Designing a minibinder for integration host factor subunit beta

The target is integration host factor subunit beta from Acidithiobacillus.

Target sequence: MNKPDLAQHVTQSLRENGTYRLRPTDVKEAIDRILDMLTEALAEDQHIEIRDFGSFDIRVMPAKQSRNPKTGEPVWVPAKKTVHFKPGYQMRTQVTASVQHG

Starting binder sequence: DDDDDEDVVVDVSDDEDLYDFVMNNGSPAVRARFNKFLARLVVDLFKDIYKLVDAGLSEEEIVAIQEEKIKKAGLIIANSDKIVDIKYDVVSQ

Folding the sequences together gives this model.
Amino acid sequence: MNKPDLAQHVTQSLRENGTYRLRPTDVKEAIDRILDMLTEALAEDQHIEIRDFGSFDIRVMPAKQSRNPKTGEPVWVPAKKTVHFKPGYQMRTQVTASVQHG
Amino acid sequence: DDDDDEDVVVDVSDDEDLYDFVMNNGSPAVRARFNKFLARLVVDLFKDIYKLVDAGLSEEEIVAIQEEKIKKAGLIIANSDKIVDIKYDVVSQ
């Protein structure tokens, strides 16, 4: 399922729940706004937890001096943000069993 | 509980949002579950929104209900003043 298919699925579910005044384009916009808000929260180094799925963190690695492993020369590593995803227990039993193959 | 050892570490760029991160880095099961979560969240946020508008609830009251629905869906943004503020004006046209 991709974003357009997701928006159509949600629109149909909303109509089945009696909400007819939303078009698929409105639903896609709502999905995009939710995702933008979550992405912005991550960019601000905030923790996002989704029950029965997992959590997202941003790890801010400060700028630091390191070494080029090939030359041994000092290298300045600028500050960067990395996304850390940790699956929840229920998701972990499905995902890690199928993905955890080093 | 030993559920914290599986990390996905990827540089976040301005061109990549959380959906892209999940779709590019998640297994098929992770991607399917994320889509299901988003679908359920959006349905829960908006299934009754016009009933609330028609009942005369203020925007602030509707936002408060949506915030409770977000928490009930299990979405928690720690250390954030930015609870997901999905105004019903997305549904106004």
């Amino acid at each position: 399922m991709n974003k357009p298919d997701l928006a159509q699925h949600v629109t149909q579910s909303l109509r089945e729940n009696g909400t007819y005044r939303l078009r698929p384009t409105d639903v896609k916009e709502a999905i995009d706004r939710i995702l933008d808000m979550l992405t912005e929260a991550l960019a601000e180094d905030q923790h996002i937890e989704i029950r029965d799925f997992g959590s997202f963190d941003i790890r801010v690695m400060p700028a630091k001096q390191s070494r080029n492993p090939k030359t041994g020369e000092p290298v300045w590593v600028p500050a960067k943000k990395t996304v850390h995803f940790k699956p929840g227990y229920q998701m972990r039993t499905q995902v890690t069993a199928s993905v955890q193959h080093g | 509980d030993d559920d914290d050892d599986e990390d996905v570490v990827v540089d976040v760029s301005d061109d990549e949002d959380l959906y892209d991160f999940v779709m590019n880095n998640g297994s098929p099961a992770v991607r399917a579950r994320f889509n299901k979560f988003l679908a359920r969240l959006v349905v829960d946020l908006f299934k009754d929104i016009y009933k609330l508008v028609d009942a005369g609830l203020s925007e602030e009251e509707i936002v408060a209900i949506q915030e409770e629905k977000i928490k009930k869906a299990g979405l928690i943004i720690a250390n954030s003043d930015k609870i997901v503020d999905i105004k019903y004006d997305v549904v106004s046209q």

Every structure here, and every gain, loss or tie in binding, is a computed estimate rather than a measurement.

Binder Val43, in the second helix, rests against target Leu14. Is the binder predicted to be worse after V43T? No, it is expected to bind about the same, so the starting design stays. Threonine has nearly the shape of valine and keeps the contact, which probably explains the tie.

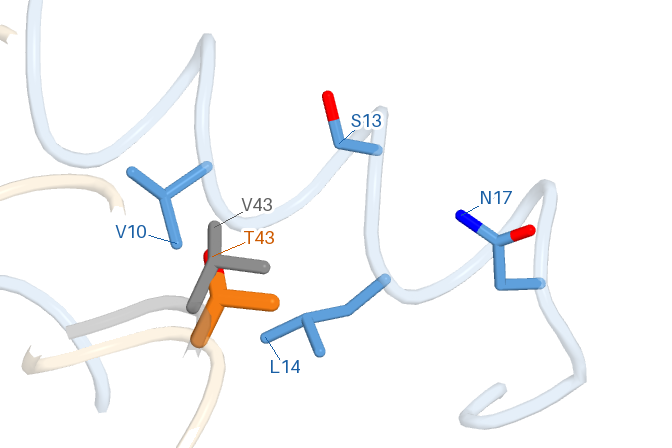
V43T, with the old side chain gray, the new one orange, and target Val10, Ser13, Leu14 and Asn17 blue. Throughout, dashed lines are the polar contacts of just the one model drawn; the text counts only contacts that most of the models share.

Binder Glu6 grazes target Phe85, Lys86 and Pro87, binder Val9 meets target Thr82, and binder Tyr50 lies against target Thr19 and Arg21. What does E6L+V9Y+Y50I do to predicted affinity? It leaves it about level, and the mutations are dropped. Leu6 brushes target Phe85, Tyr9 keeps target Thr82, and Ile50 meets target Thr19 and Tyr20. A combined tie can hide opposing effects.

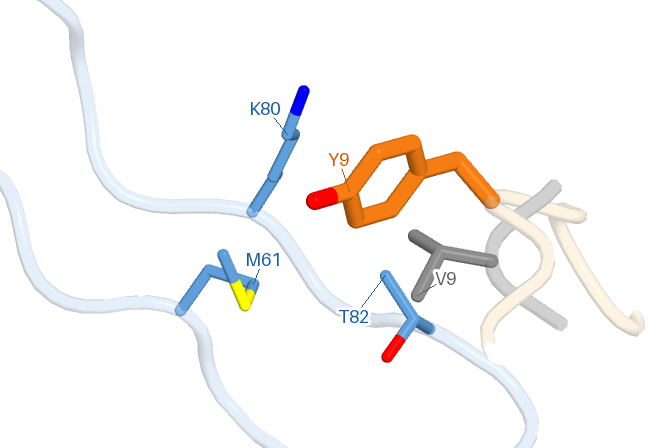
V9Y near target Met61, Lys80 and Thr82, with the old binder overlaid on the new pose.

Glu6, in the binder's first strand, only skims target Phe85, Lys86 and Pro87. If E6L were made alone, would modelled binding suffer? No, it would improve, and this becomes the best design so far. Leu6 settles against target Phe85, although binder Asp7 loses its hydrogen bond to target His84. A nonpolar side chain probably suits the aromatic ring better than a carboxylate does.

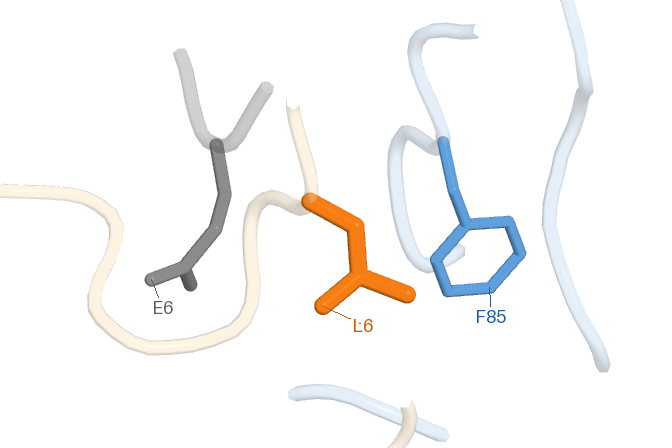
E6L beside target Phe85, with the old binder overlaid on the new pose.

Along the binder's second helix, Phe34 touches target Leu35, Phe53 and Phe56, Phe37 touches target Ile50, and Tyr50 touches target Thr19, Arg21 and Leu22. Should F34Y+F37I+Y50F count as a predicted gain of binding? No, the computed loss is large, and the set is discarded. No reliable bound structure emerges. Burying a hydroxyl at position 34 or losing the ring at 37 may be costly, but neither is isolated.

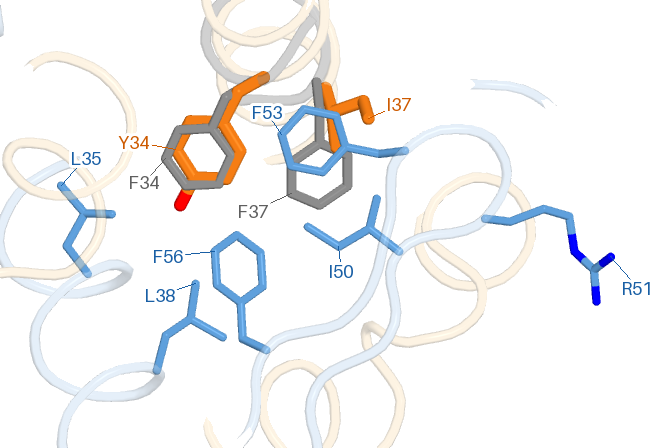
F34Y+F37I among target Leu35, Leu38, Ile50, Arg51, Phe53 and Phe56.

Binder Tyr50 lies along the target loop at Thr19, Arg21 and Leu22. Is Y50I alone tolerated without loss of predicted affinity? No, it falls, so tyrosine stays. Ile50 finds no lasting contact, and binder Lys47 loses its backbone hydrogen bond to target Thr19. The shorter side chain seems to reach this loop less reliably. In the earlier combination, E6L may have offset that cost.

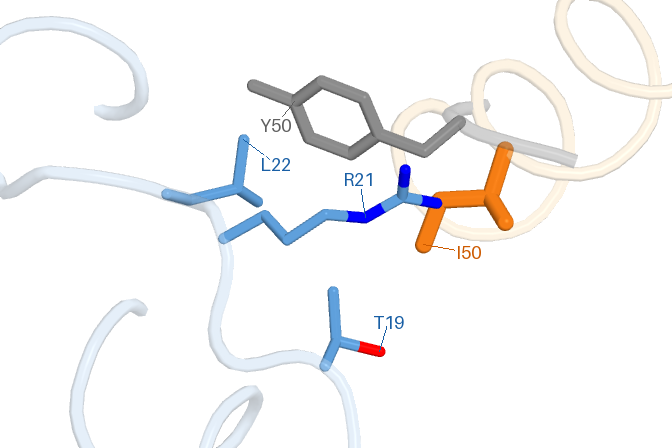
Y50I beside target Thr19, Arg21 and Leu22.

Binder Leu38 contacts target Leu6 and Leu35, binder Phe46 sits among target Leu14, Leu22 and Ala30, and binder Ile77 meets target Leu38 and Gln46. Would L38F+F46K+I77L compromise the modelled hold? Yes, severely, and none of it is kept. The binder cannot be placed with confidence. A charged lysine in a hydrophobic patch is a plausible cause, though crowding by the new Phe38 could also contribute.

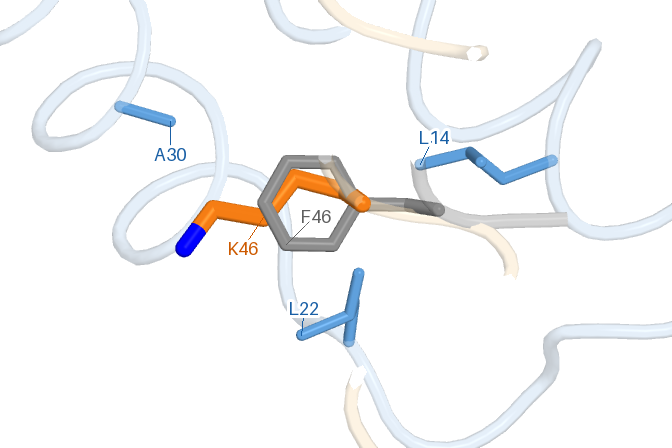
F46K among target Leu14, Leu22 and Ala30.

Asn25, in the binder's first helix, has no consistent contact with the target. Does N25H make a worse predicted binder than the best design so far? No, the two come out about equal, and asparagine stays. Histidine finds no steady partner either, so the position probably contributes little to the interface.

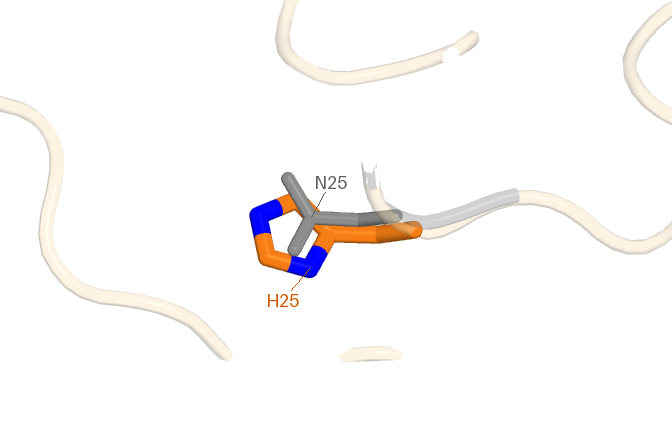
N25H, with no target residue close enough to draw.

Binder Asp17 forms a salt bridge with target Lys3 but lies near target Asp36. Binder Val30 touches target Phe53, Phe85 and Met91, and binder Phe46 touches target Leu14, Leu22 and Ala30. What does D17E+V30Y+F46Y do to computed affinity? It reduces it, and the set is dropped. Glu17 keeps the bridge but also approaches target Asp32, Tyr30 trades target Phe53 for Pro87, and Tyr46 keeps the same neighbours. Charge repulsion, added bulk or a buried hydroxyl could each be responsible.

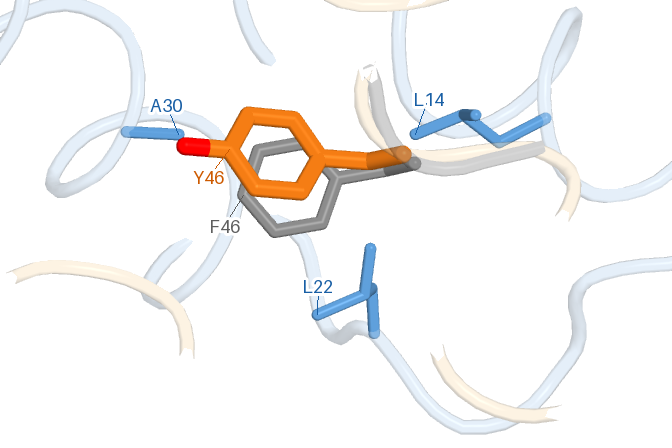
F46Y among target Leu14, Leu22 and Ala30.

Binder Phe37 leans on target Ile50. If F37V were made, would predicted binding suffer? Yes, it would, so phenylalanine stays. Val37 only grazes the target from Ile50 to Phe53, and binder Val30 and Phe34 lose touch with target Met91 and Phe56, respectively. Valine is probably too small for this space, and a new salt bridge from binder Arg40 to target Asp52 does not compensate.

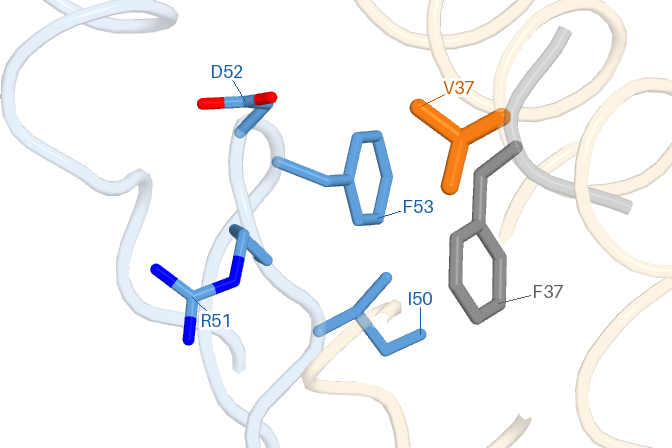
F37V near target Ile50, Arg51, Asp52 and Phe53.

Binder Phe37 covers target Ile50, binder Ala39 brushes target Leu6 and Val10, and binder Gly74 shares a backbone hydrogen bond with target Arg51. Is F37N+A39R+G74P expected to gain binding? No, it is predicted to lose binding and is set aside. The binder shifts, with Asn37 hydrogen bonding to the backbone of target Phe53 and Arg39 resting on target Leu6 and Val10. Pro74, which has no backbone amide hydrogen, loses contact. The new interactions may not repay the lost ring and backbone bond.

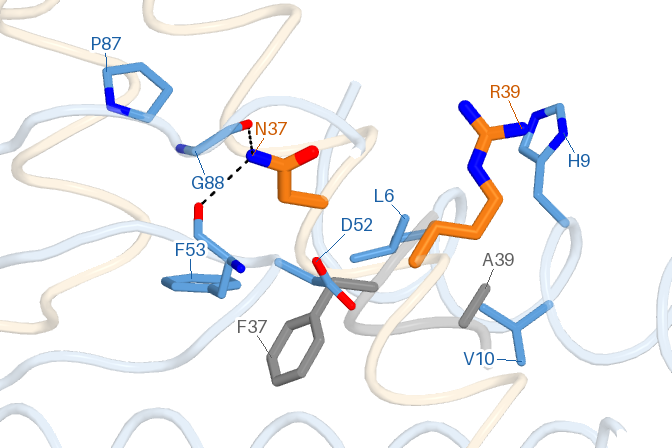
F37N+A39R with target residues including Leu6, Val10, Asp52 and Phe53.

Val9, in the binder's first strand, touches target Lys80 and Thr82. Is V9Y alone tolerated? Yes, with predicted affinity about unchanged, though it is not adopted. Tyr9 keeps only target Thr82, while the binder shifts and exchanges contacts elsewhere. The larger ring appears to offer no net benefit.

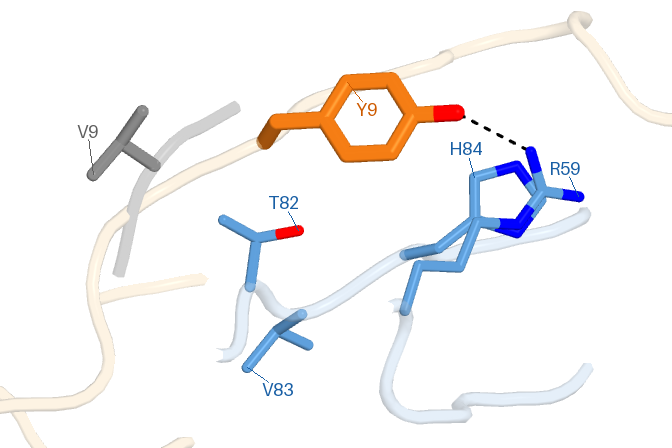
V9Y near target Arg59, Thr82, Val83 and His84, with the old binder overlaid on the new pose.

Binder Leu18 nestles against target Leu38, Leu42 and Phe56, binder Val43 meets target Val10 and Leu14, and binder Leu75 meets target Leu38. Would L18I+V43T+L75A loosen the modelled hold? Probably not, as it comes out about the same, and the set is not kept. Ile18 retains its partners and adds target Leu35, Thr43 keeps target Leu14, and Ala75 moves to target Glu49. Preserving the hydrophobic contacts at position 18 may help explain the tolerance.

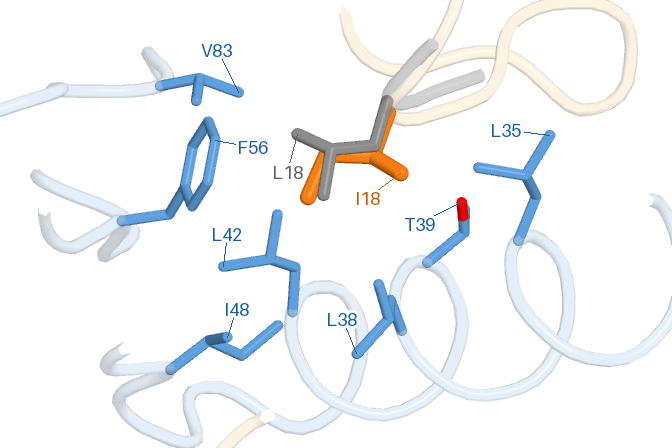
L18I among target residues including Leu35, Leu38, Thr39, Leu42 and Phe56.

Leu75, in a binder loop, rests on target Leu38. Is the binder predicted to be worse after L75M? No, it fares about the same, and leucine stays. Met75 lies against target Glu49 as the binder shifts. Together with the alanine variant, this suggests that the original contact is dispensable.

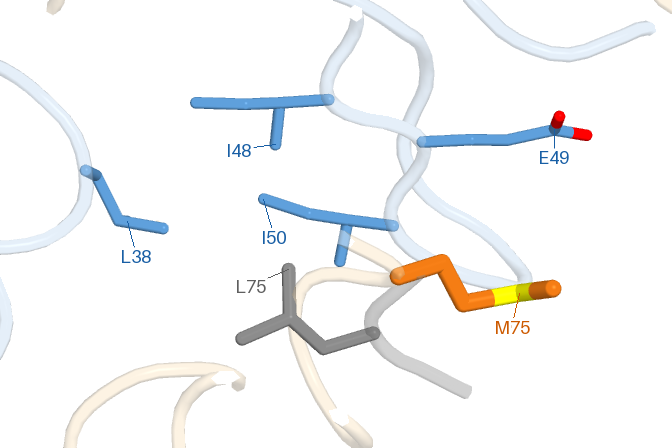
L75M near target Leu38, Ile48, Glu49 and Ile50.

Binder Ala78, in the same loop, shares a backbone hydrogen bond with target His47. What does A78D do to predicted affinity? It leaves it much as it is, so alanine stays. Asp78 loses that bond and only skims target Gln46. The binder shifts, and new contacts, such as binder Leu45 with target Ile34, may balance the loss.

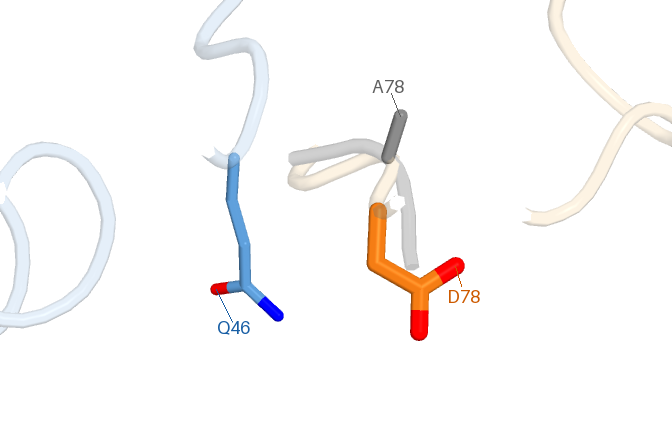
A78D beside target Gln46, with the old binder overlaid on the new pose.

Binder Asp4 touches target Pro87, while binder Asp48 has no regular partner. Binder Arg33 lies across target Phe53 and Met91 and hydrogen bonds to target Gln94 and the Asp52 backbone. Would computed binding suffer with D4E+R33G+D48E? Yes, and the set is dropped. The binder shifts, neither glutamate holds a contact, and Gly33 scarcely reaches the target. Removing arginine is the likeliest cause, especially as glycine tends to destabilize helices, but it is not tested alone.

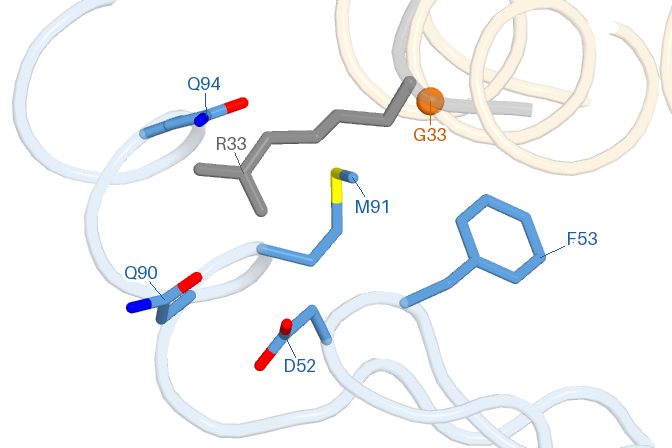
R33G near target Asp52, Phe53, Gln90, Met91 and Gln94.

Binder Val8 pairs through its backbone with target Val83. Binder Tyr19 hydrogen bonds to the backbone of target Met1 and touches target Asn2, Lys3, Leu6 and Leu35. Binder Lys87, in the fourth helix, sits against the similarly charged target Arg33. Should V8L+Y19H+K87L count as a predicted gain of binding? Yes, and it becomes the best design so far. Leu8 keeps the backbone bond, His19 retains target Asn2, Lys3 and Leu35, and Leu87 grazes target Ala30 and Ile34. Relief of charge repulsion is a plausible reason, although no single mutation can be credited.

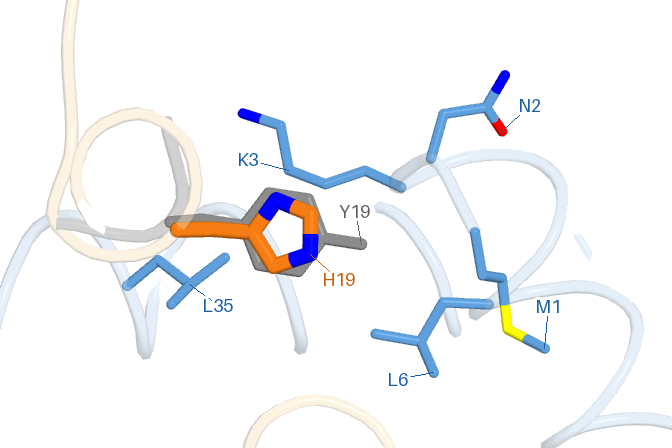
Y19H among target Met1, Asn2, Lys3, Leu6 and Leu35.

Binder Leu8 pairs with the backbone of target Val83, binder Val42 fits against target Val10 and Ile31, and binder Asp54 forms a salt bridge with target Arg21. Is L8T+V42W+D54Y tolerated? No, predicted affinity drops sharply, and the set is discarded. With no dependable bound structure, the cause is uncertain. Tryptophan may be too bulky between the target's helices, and tyrosine cannot preserve the salt bridge.

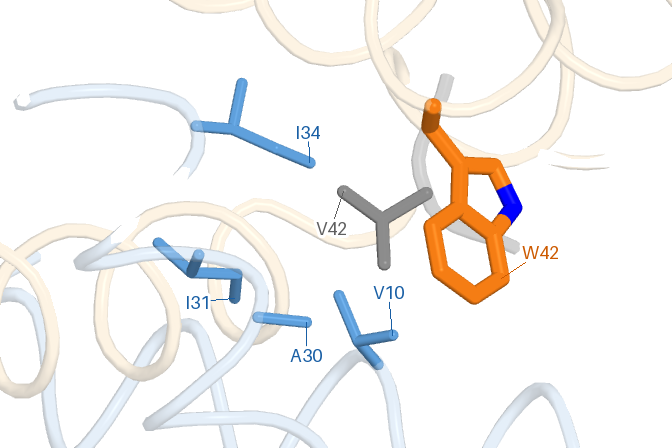
V42W near target Val10, Ala30, Ile31 and Ile34, with the variant overlaid on the earlier design's pose.

Val12, in a binder loop, makes no persistent contact with the target. Would V12L compromise the modelled hold? That is unlikely, as it stays about the same, and valine is retained. Leu12 gains a backbone hydrogen bond with target Lys81 and rests against that residue and target Val83. The contacts do not explain why no improvement follows.

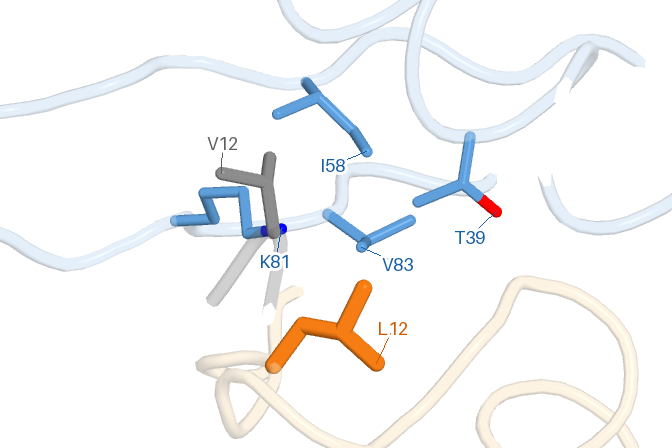
V12L near target Thr39, Ile58, Lys81 and Val83, with the old binder overlaid on the new pose.

The best design overall carries E6L+V8L+Y19H+K87L. It is predicted to bind far better than the starting design, and its interface is modelled with confidence.

Final binder sequence: DDDDDLDLVVDVSDDEDLHDFVMNNGSPAVRARFNKFLARLVVDLFKDIYKLVDAGLSEEEIVAIQEEKIKKAGLIIANSDKIVDILYDVVSQ

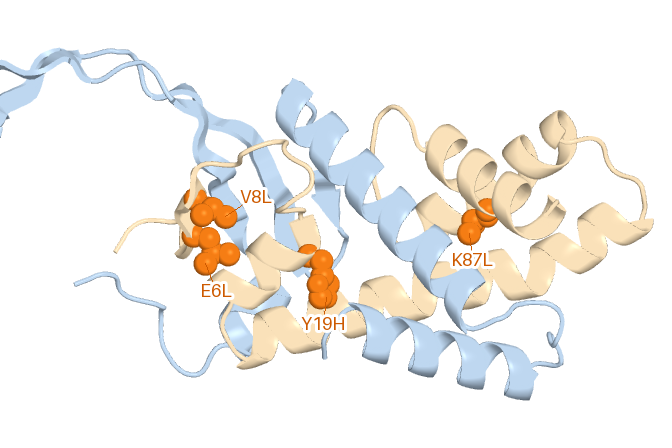
The final complex, with the target pale blue, the binder pale orange, and side chains that differ from the start as orange spheres.

The predictions favor a binder that covers this target's hydrophobic surfaces with well-fitted nonpolar side chains. In the binder's first helix, Leu18, Phe21 and Val22 gather around target Phe56. In the second, Val30, Phe34, Leu38 and Val42 extend the nonpolar face, and aromatic rings appear to suit position 37 against target Ile50, position 46 among target Leu14, Leu22 and Ala30, and position 50 along the loop at target Thr19. Leucine at binder position 6, against target Phe85, is the only mutation predicted to help on its own.

Around this core, the favored design keeps backbone pairing from binder Leu8, Gly74 and Ile76 to target Val83, Arg51 and Glu49, respectively. It also keeps binder Arg33 across target Phe53, sets binder Asp17 and Asp54 opposite target Lys3 and Arg21, and leaves position 87 uncharged. Binder positions 9, 12, 25, 43, 75 and 78 accept the substitutions tried with little predicted effect. The predictions argue against shrinking binder Phe37 or Tyr50. Less certainly, because the evidence comes from combined mutations, they also disfavor a charge at position 46, great bulk at 42, glycine at 33 and proline at 74.